# A minibinder against a Raoultella ornithinolytica fimbrial protein

The starting design was a 63-residue minibinder that laid one long strand between strands of its target, a fimbrial protein from Raoultella ornithinolytica, with a helix resting alongside.

Target sequence: MYWVNPKTTRVSFRNESCNISVKGPSTVNLQRINKSELLALSSGAATGKGKTIDMNITCPSELQGQKLTYWFNPKSSVTGDIGVMENAILPAPGGSGAKNVGIILKKEGNPVKFYDTDAYNITSLSLDQDISLTADYFKMNNDISDGLVKAVIEVVIQED

Starting binder: QSLAELKGNFRALFGALILIILRVPDDGDDDDEEFEKEMKKIKEEFEKEEEEYYERMRRWMRQ

The predicted pose of the binder on its target:
């Protein structure tokens, strides 16, 4: 495999690919929620304090109309609950994390299936398209403590 | 070899790391300055992790 000058009229091989980025900063801050507010909610109930994570996918013109597959790899520990990441910050005494509070990710209202290379695709690529998630607090159980909550997700794209 | 075959051999595995920093203070606690300091520290550490992640990804793509 070798690189070719894009100005040449004779093209043998090219290394071109789609790219994905977050619109704006790669850090997403949810609104503050008080412990009492979270205790008043059922586990899994939307808190009203969540945020949308907007991502943009750009692709070379040569890939228009083709399929793109994407999937989500949490970099935080996960639970048995679909779409839920555990808090990456340990609670007291070893850390400053909120106890038993995690993050749920949803796509189009459905909890995100992690590590699922078959669940999501774009069937016909444009030069530019968006995908979005929502992130919200998730109460594991009612034994919660105040603190910080952190979760990290990787989004992977694959050209087909 | 065709261009389509070369594209099939090259996978664009390009991830975005998304840090979600949240705060769940207890009711009536006014130690906000200490929490803000720690949130800033965590964000700075994440920025280093993000840079390292993209450096590793660039190396992987060059192989």

Binder residues 13–24 formed the strand, pairing with the target's backbone along G147–V155 on one side and at S26 and V28 on the other. The binder's I18, I20, L22 and V24 faced largely hydrophobic target residues, while its helix covered target L148, K150, V152 and E154. Every structure and binding effect described here was computed, not measured.

Each candidate carried one binder mutation and was compared with the baseline, the best design up to that point.

1. L19F enlarged a strand leucine that lay against target T27 and K150 and made backbone hydrogen bonds with S26 and V28. The prediction was that it probably impaired binding. The binder shifted, leaving F19 only grazing target L30 and V149. The ring may have been too bulky for the original arrangement.

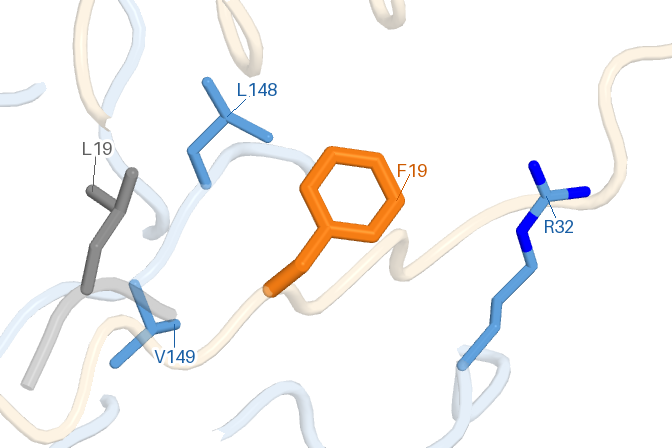
L19F near target R32, L148 and V149, with the binders overlaid, the old side chain gray, the new one orange and target residues blue. Each close-up shows one of several predicted models, with close polar atoms joined by dashes; the text follows the consensus of the predictions, so the two can differ.

2. D27M replaced a loop aspartate that hydrogen-bonded to target S36. The main finding was a greatly weakened predicted interaction. The binder could not be placed reliably, so the loss of that polar contact was only a possible cause.

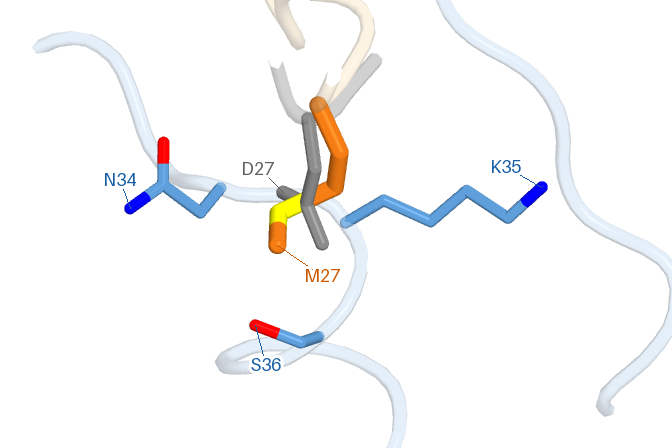
D27M with target N34, K35 and S36.

3. L13Q put an amide at the start of the strand, where leucine had touched target W71 and V156. Predicted affinity was higher, and this candidate became the baseline. Q13 kept both contacts and added packing and a hydrogen bond with target Q158, while binder A12 gained a backbone bond to target E159. Glutamine probably helped fasten this end of the strand.

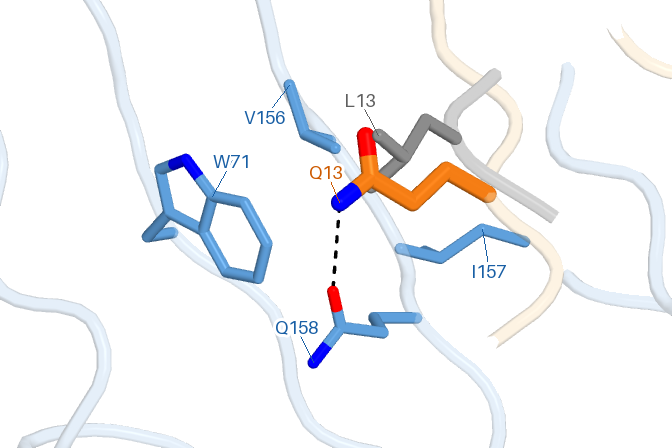
L13Q with target W71, V156 and Q158.

4. R23P removed a strand arginine that sat near the target's similarly charged R32, touched L148 and made a backbone bond with I33. The modeled complex suggested much looser binding. P23 rested against target R32, but the I33 bond was gone. Proline lacks an amide hydrogen and constrains the backbone, which probably outweighed any relief of charge repulsion.

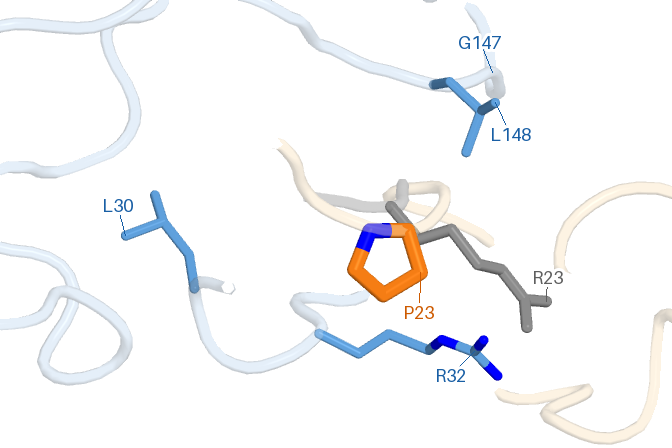
R23P with target L30, R32 and L148.

5. L19F was tried with Q13 present, the leucine still pairing with target S26 and V28 and touching T27 and K150. On this prediction, it would make binding far weaker. No dependable placement emerged, again suggesting that a rigid aromatic ring fitted this position poorly.

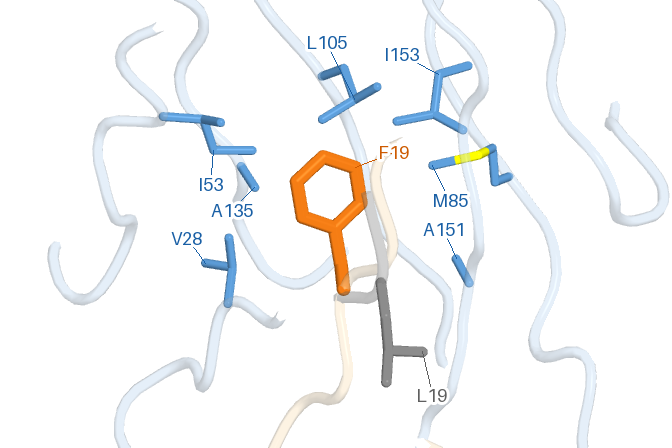
L19F overlaid on the baseline's pose, with target V28, I53, A151 and I153.

6. I21Q made a strand position polar where isoleucine had touched target N29 and paired with the backbone of V28 and L30. Relative to the baseline, it seemed in the model to strongly disfavor complex formation. Q21 kept the pairing and hydrogen-bonded to target N29, but binder K43 lost its own bond to N29, and binder R11 and Q13 lost packing. The new bond may merely have displaced an existing one, at the cost of a good strand-forming residue.

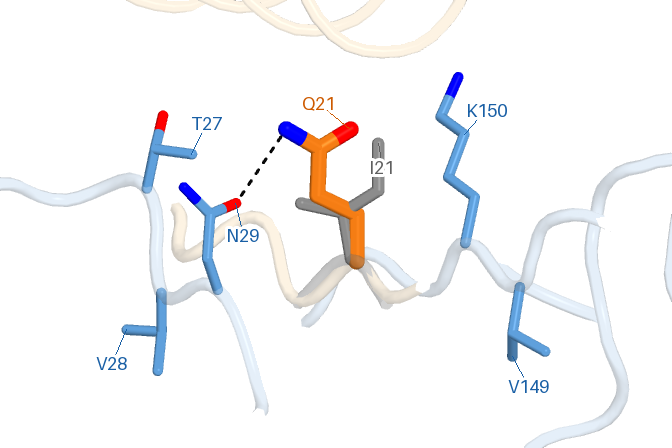
I21Q with target T27, V28 and N29.

7. V24R put a long, charged side chain at the strand's end, where valine had nestled among target K35, L38, A98, Y137 and D146 and paired with G147. It was predicted to impair binding severely. The binder's position became uncertain, plausibly because this partly hydrophobic pocket could not house arginine.

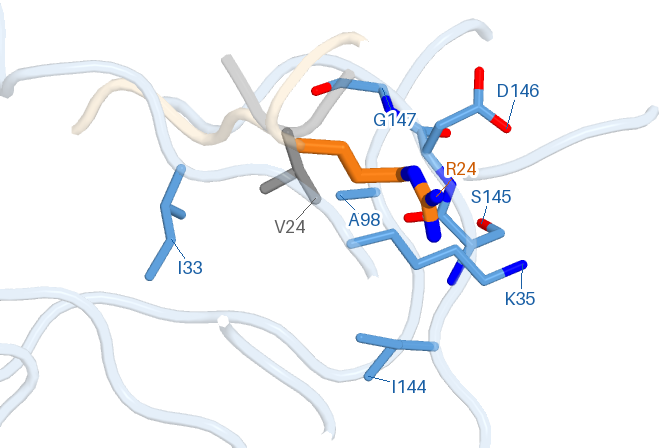
V24R overlaid on the baseline's pose, with target K35, A98, D146 and G147.

8. I20V trimmed a strand isoleucine that reached target L30, I53, I103 and A135 and made a backbone bond with A151. What stood out was a much weaker computed interaction. The binder moved, and V20 only brushed a different patch, around target I33, Y137 and V149. Isoleucine's extra carbon may have been needed to seat the strand in its original place.

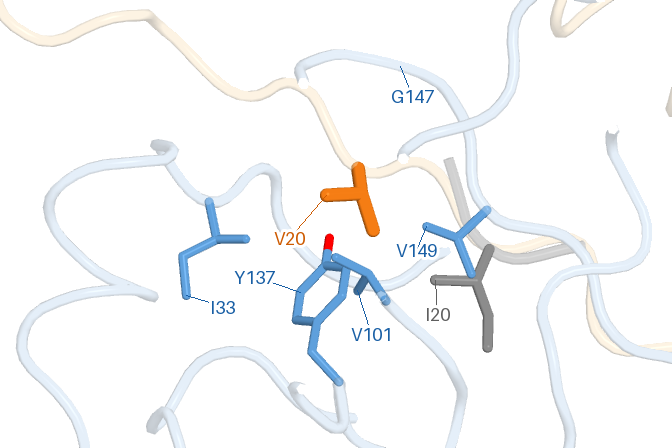
I20V with the binders overlaid, near target I33, Y137 and V149.

9. E50R reversed the charge of a helix residue that hydrogen-bonded to target S26. Expected affinity was lower than the baseline's. R50 hardly reached that serine, and binder V24 lost contact with target D146. Glutamate can accept a hydrogen bond from serine, a role arginine presumably could not fill.

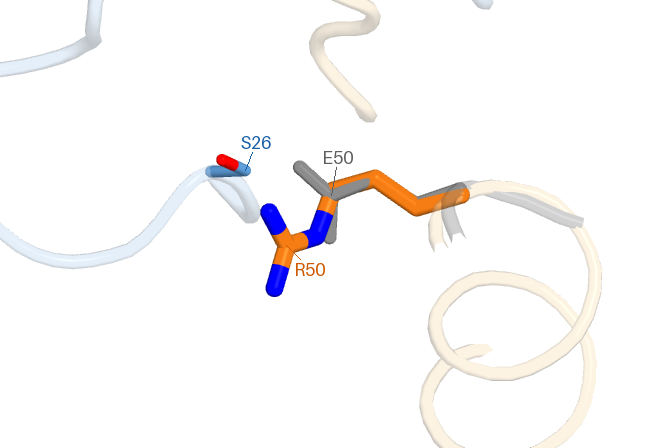
E50R with target S26.

10. R11P changed a loop arginine that touched target Q158 and formed a salt bridge with D160. The modeled complex suggested essentially unchanged binding. P11 kept the Q158 contact without the salt bridge, which therefore seemed to contribute little.

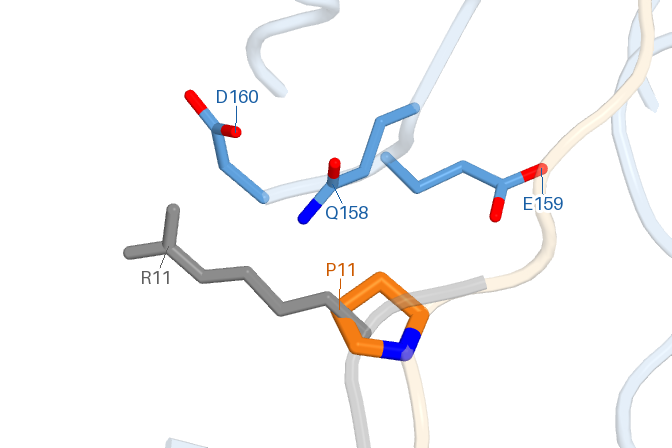
R11P with target Q158, E159 and D160.

11. F14M exchanged a ring for a flexible chain at a strand position that lay against target N19 and I157 and paired with the latter's backbone. On this prediction, binding would be about the same. M14 retained all these contacts, so aromaticity appeared unnecessary here.

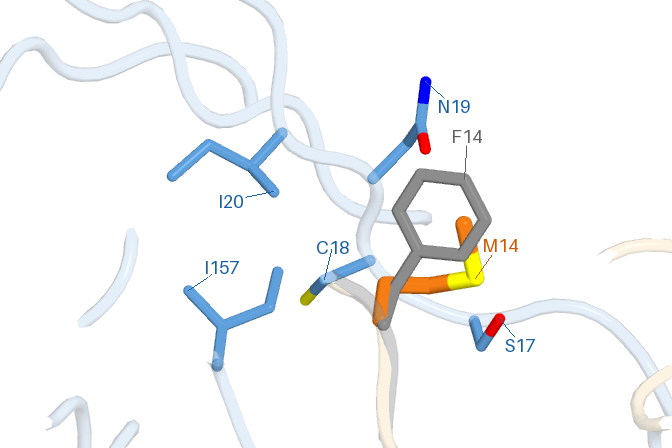
F14M with target C18, N19 and I157.

12. I18F enlarged a strand isoleucine that sat among target V22, I53 and I153 and made a backbone bond with I153. Compared with the baseline, it appeared to disfavor the predicted complex. F18 additionally reached target M55 and V155, but binder I20 lost target L30, and binder R11 and Q13 also lost packing. The ring may have gained its contacts by unsettling the rest of the strand.

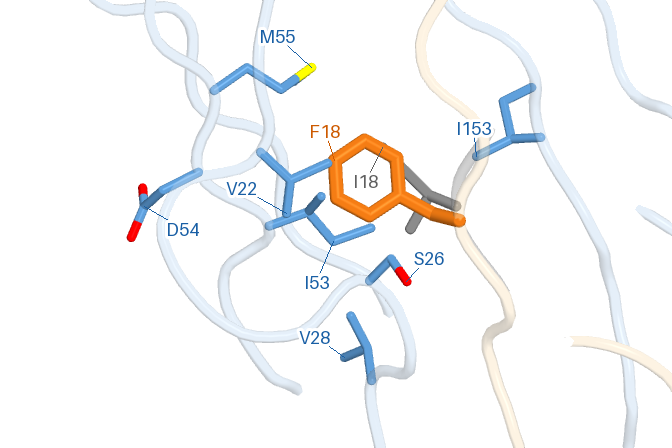
I18F with target V22, I53, M55 and I153.

13. L22A shortened a strand leucine that touched target L30, I103, Y137 and V149 and paired with V149. It was predicted to improve binding, and joined L13Q in the baseline. A22 kept the backbone bond and the contacts with target L30 and Y137, while binder R23 traded packing on target L148 for R32. Relief of crowding was possible, but the contacts, mostly losses, did not explain the gain.

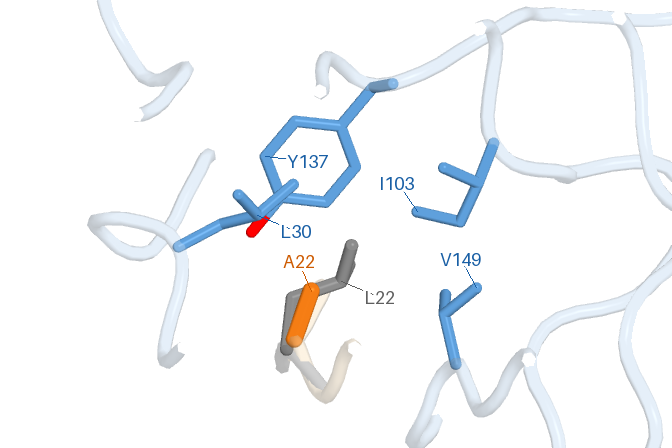
L22A with target L30, I103, Y137 and V149.

14. F14V put a small branched residue where phenylalanine had met target N19 and I157. The upshot was that it left the computed interaction much as it was. V14 preserved both contacts and the backbone bond to target I157, suggesting, as methionine had, that side-chain size mattered little here.

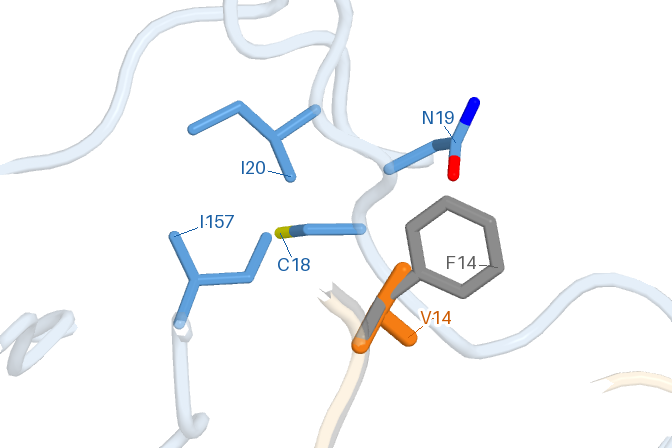
F14V with target C18, N19 and I157.

15. E38K reversed the charge of a helix residue resting on target L148. Predicted affinity was similar to the baseline's. K38 kept that contact and also touched target S96. Both partners were uncharged, which may be why either charge served.

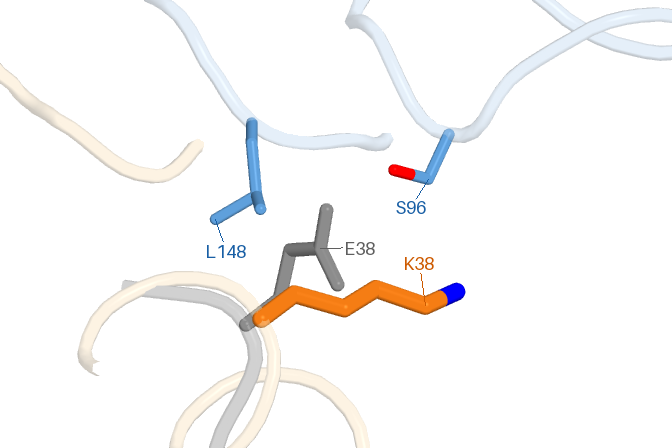
E38K with target S96 and L148.

16. F35Y added a hydroxyl to a helix phenylalanine that covered target G147 and L148. The model suggested no real change in binding. Y35 kept the packing and hydrogen-bonded to target D146, and binder E38 regained a bond to target S96. These bonds may have done little more than replace bonds to water.

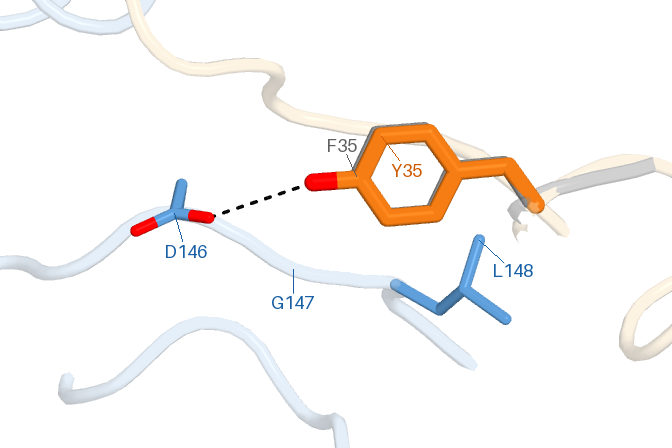
F35Y with target D146, G147 and L148.

17. V24I added a carbon to the valine that touched target K35, A98 and Y137 and paired with G147. Relative to the baseline, it seemed to leave predicted complex formation unaffected. I24 lost target A98 but added I33, V101, D146 and V149. The pocket apparently accepted a slightly larger hydrophobic residue without rewarding it.

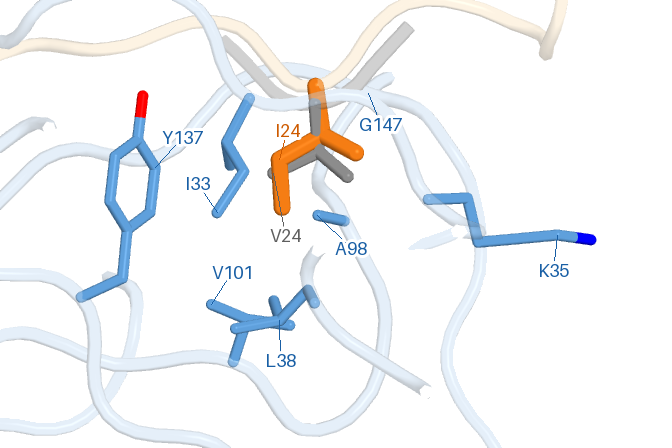
V24I with target I33, K35, V101 and Y137.

The best design was candidate 13, which carried only L13Q and L22A. It had a confidently modeled interface and was predicted to bind far better than the starting design.

Final binder: QSLAELKGNFRAQFGALILIIARVPDDGDDDDEEFEKEMKKIKEEFEKEEEEYYERMRRWMRQ

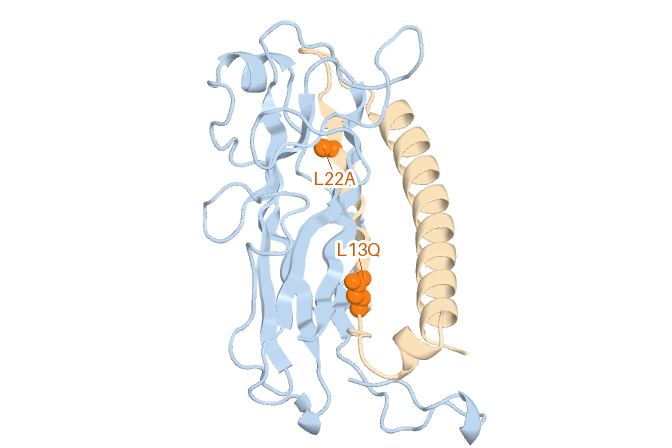
The final complex, with the target pale blue, the binder pale orange and the side chains from L13Q and L22A as orange spheres.

Overall, the predictions favored a binder strand paired with the target's backbone along both edges, with side chains sized to each site. They preferred isoleucine at binder positions 18, 20 and 21, leucine at 19, alanine at 22, and valine or isoleucine at 24. Around this hydrophobic stretch, they favored polar side chains able to hydrogen-bond: binder Q13 with target Q158, binder D27 with target S36, and binder E50 with target S26. Binder positions 11, 14, 35 and 38 tolerated the substitutions tried.

The predictions argued against phenylalanine at binder position 18 or 19, a shorter side chain at 20, glutamine at 21, proline at 23, methionine at 27, and arginine at 24 or 50. Extra contacts alone were a poor guide, and the favored designs were those that kept the whole strand seated.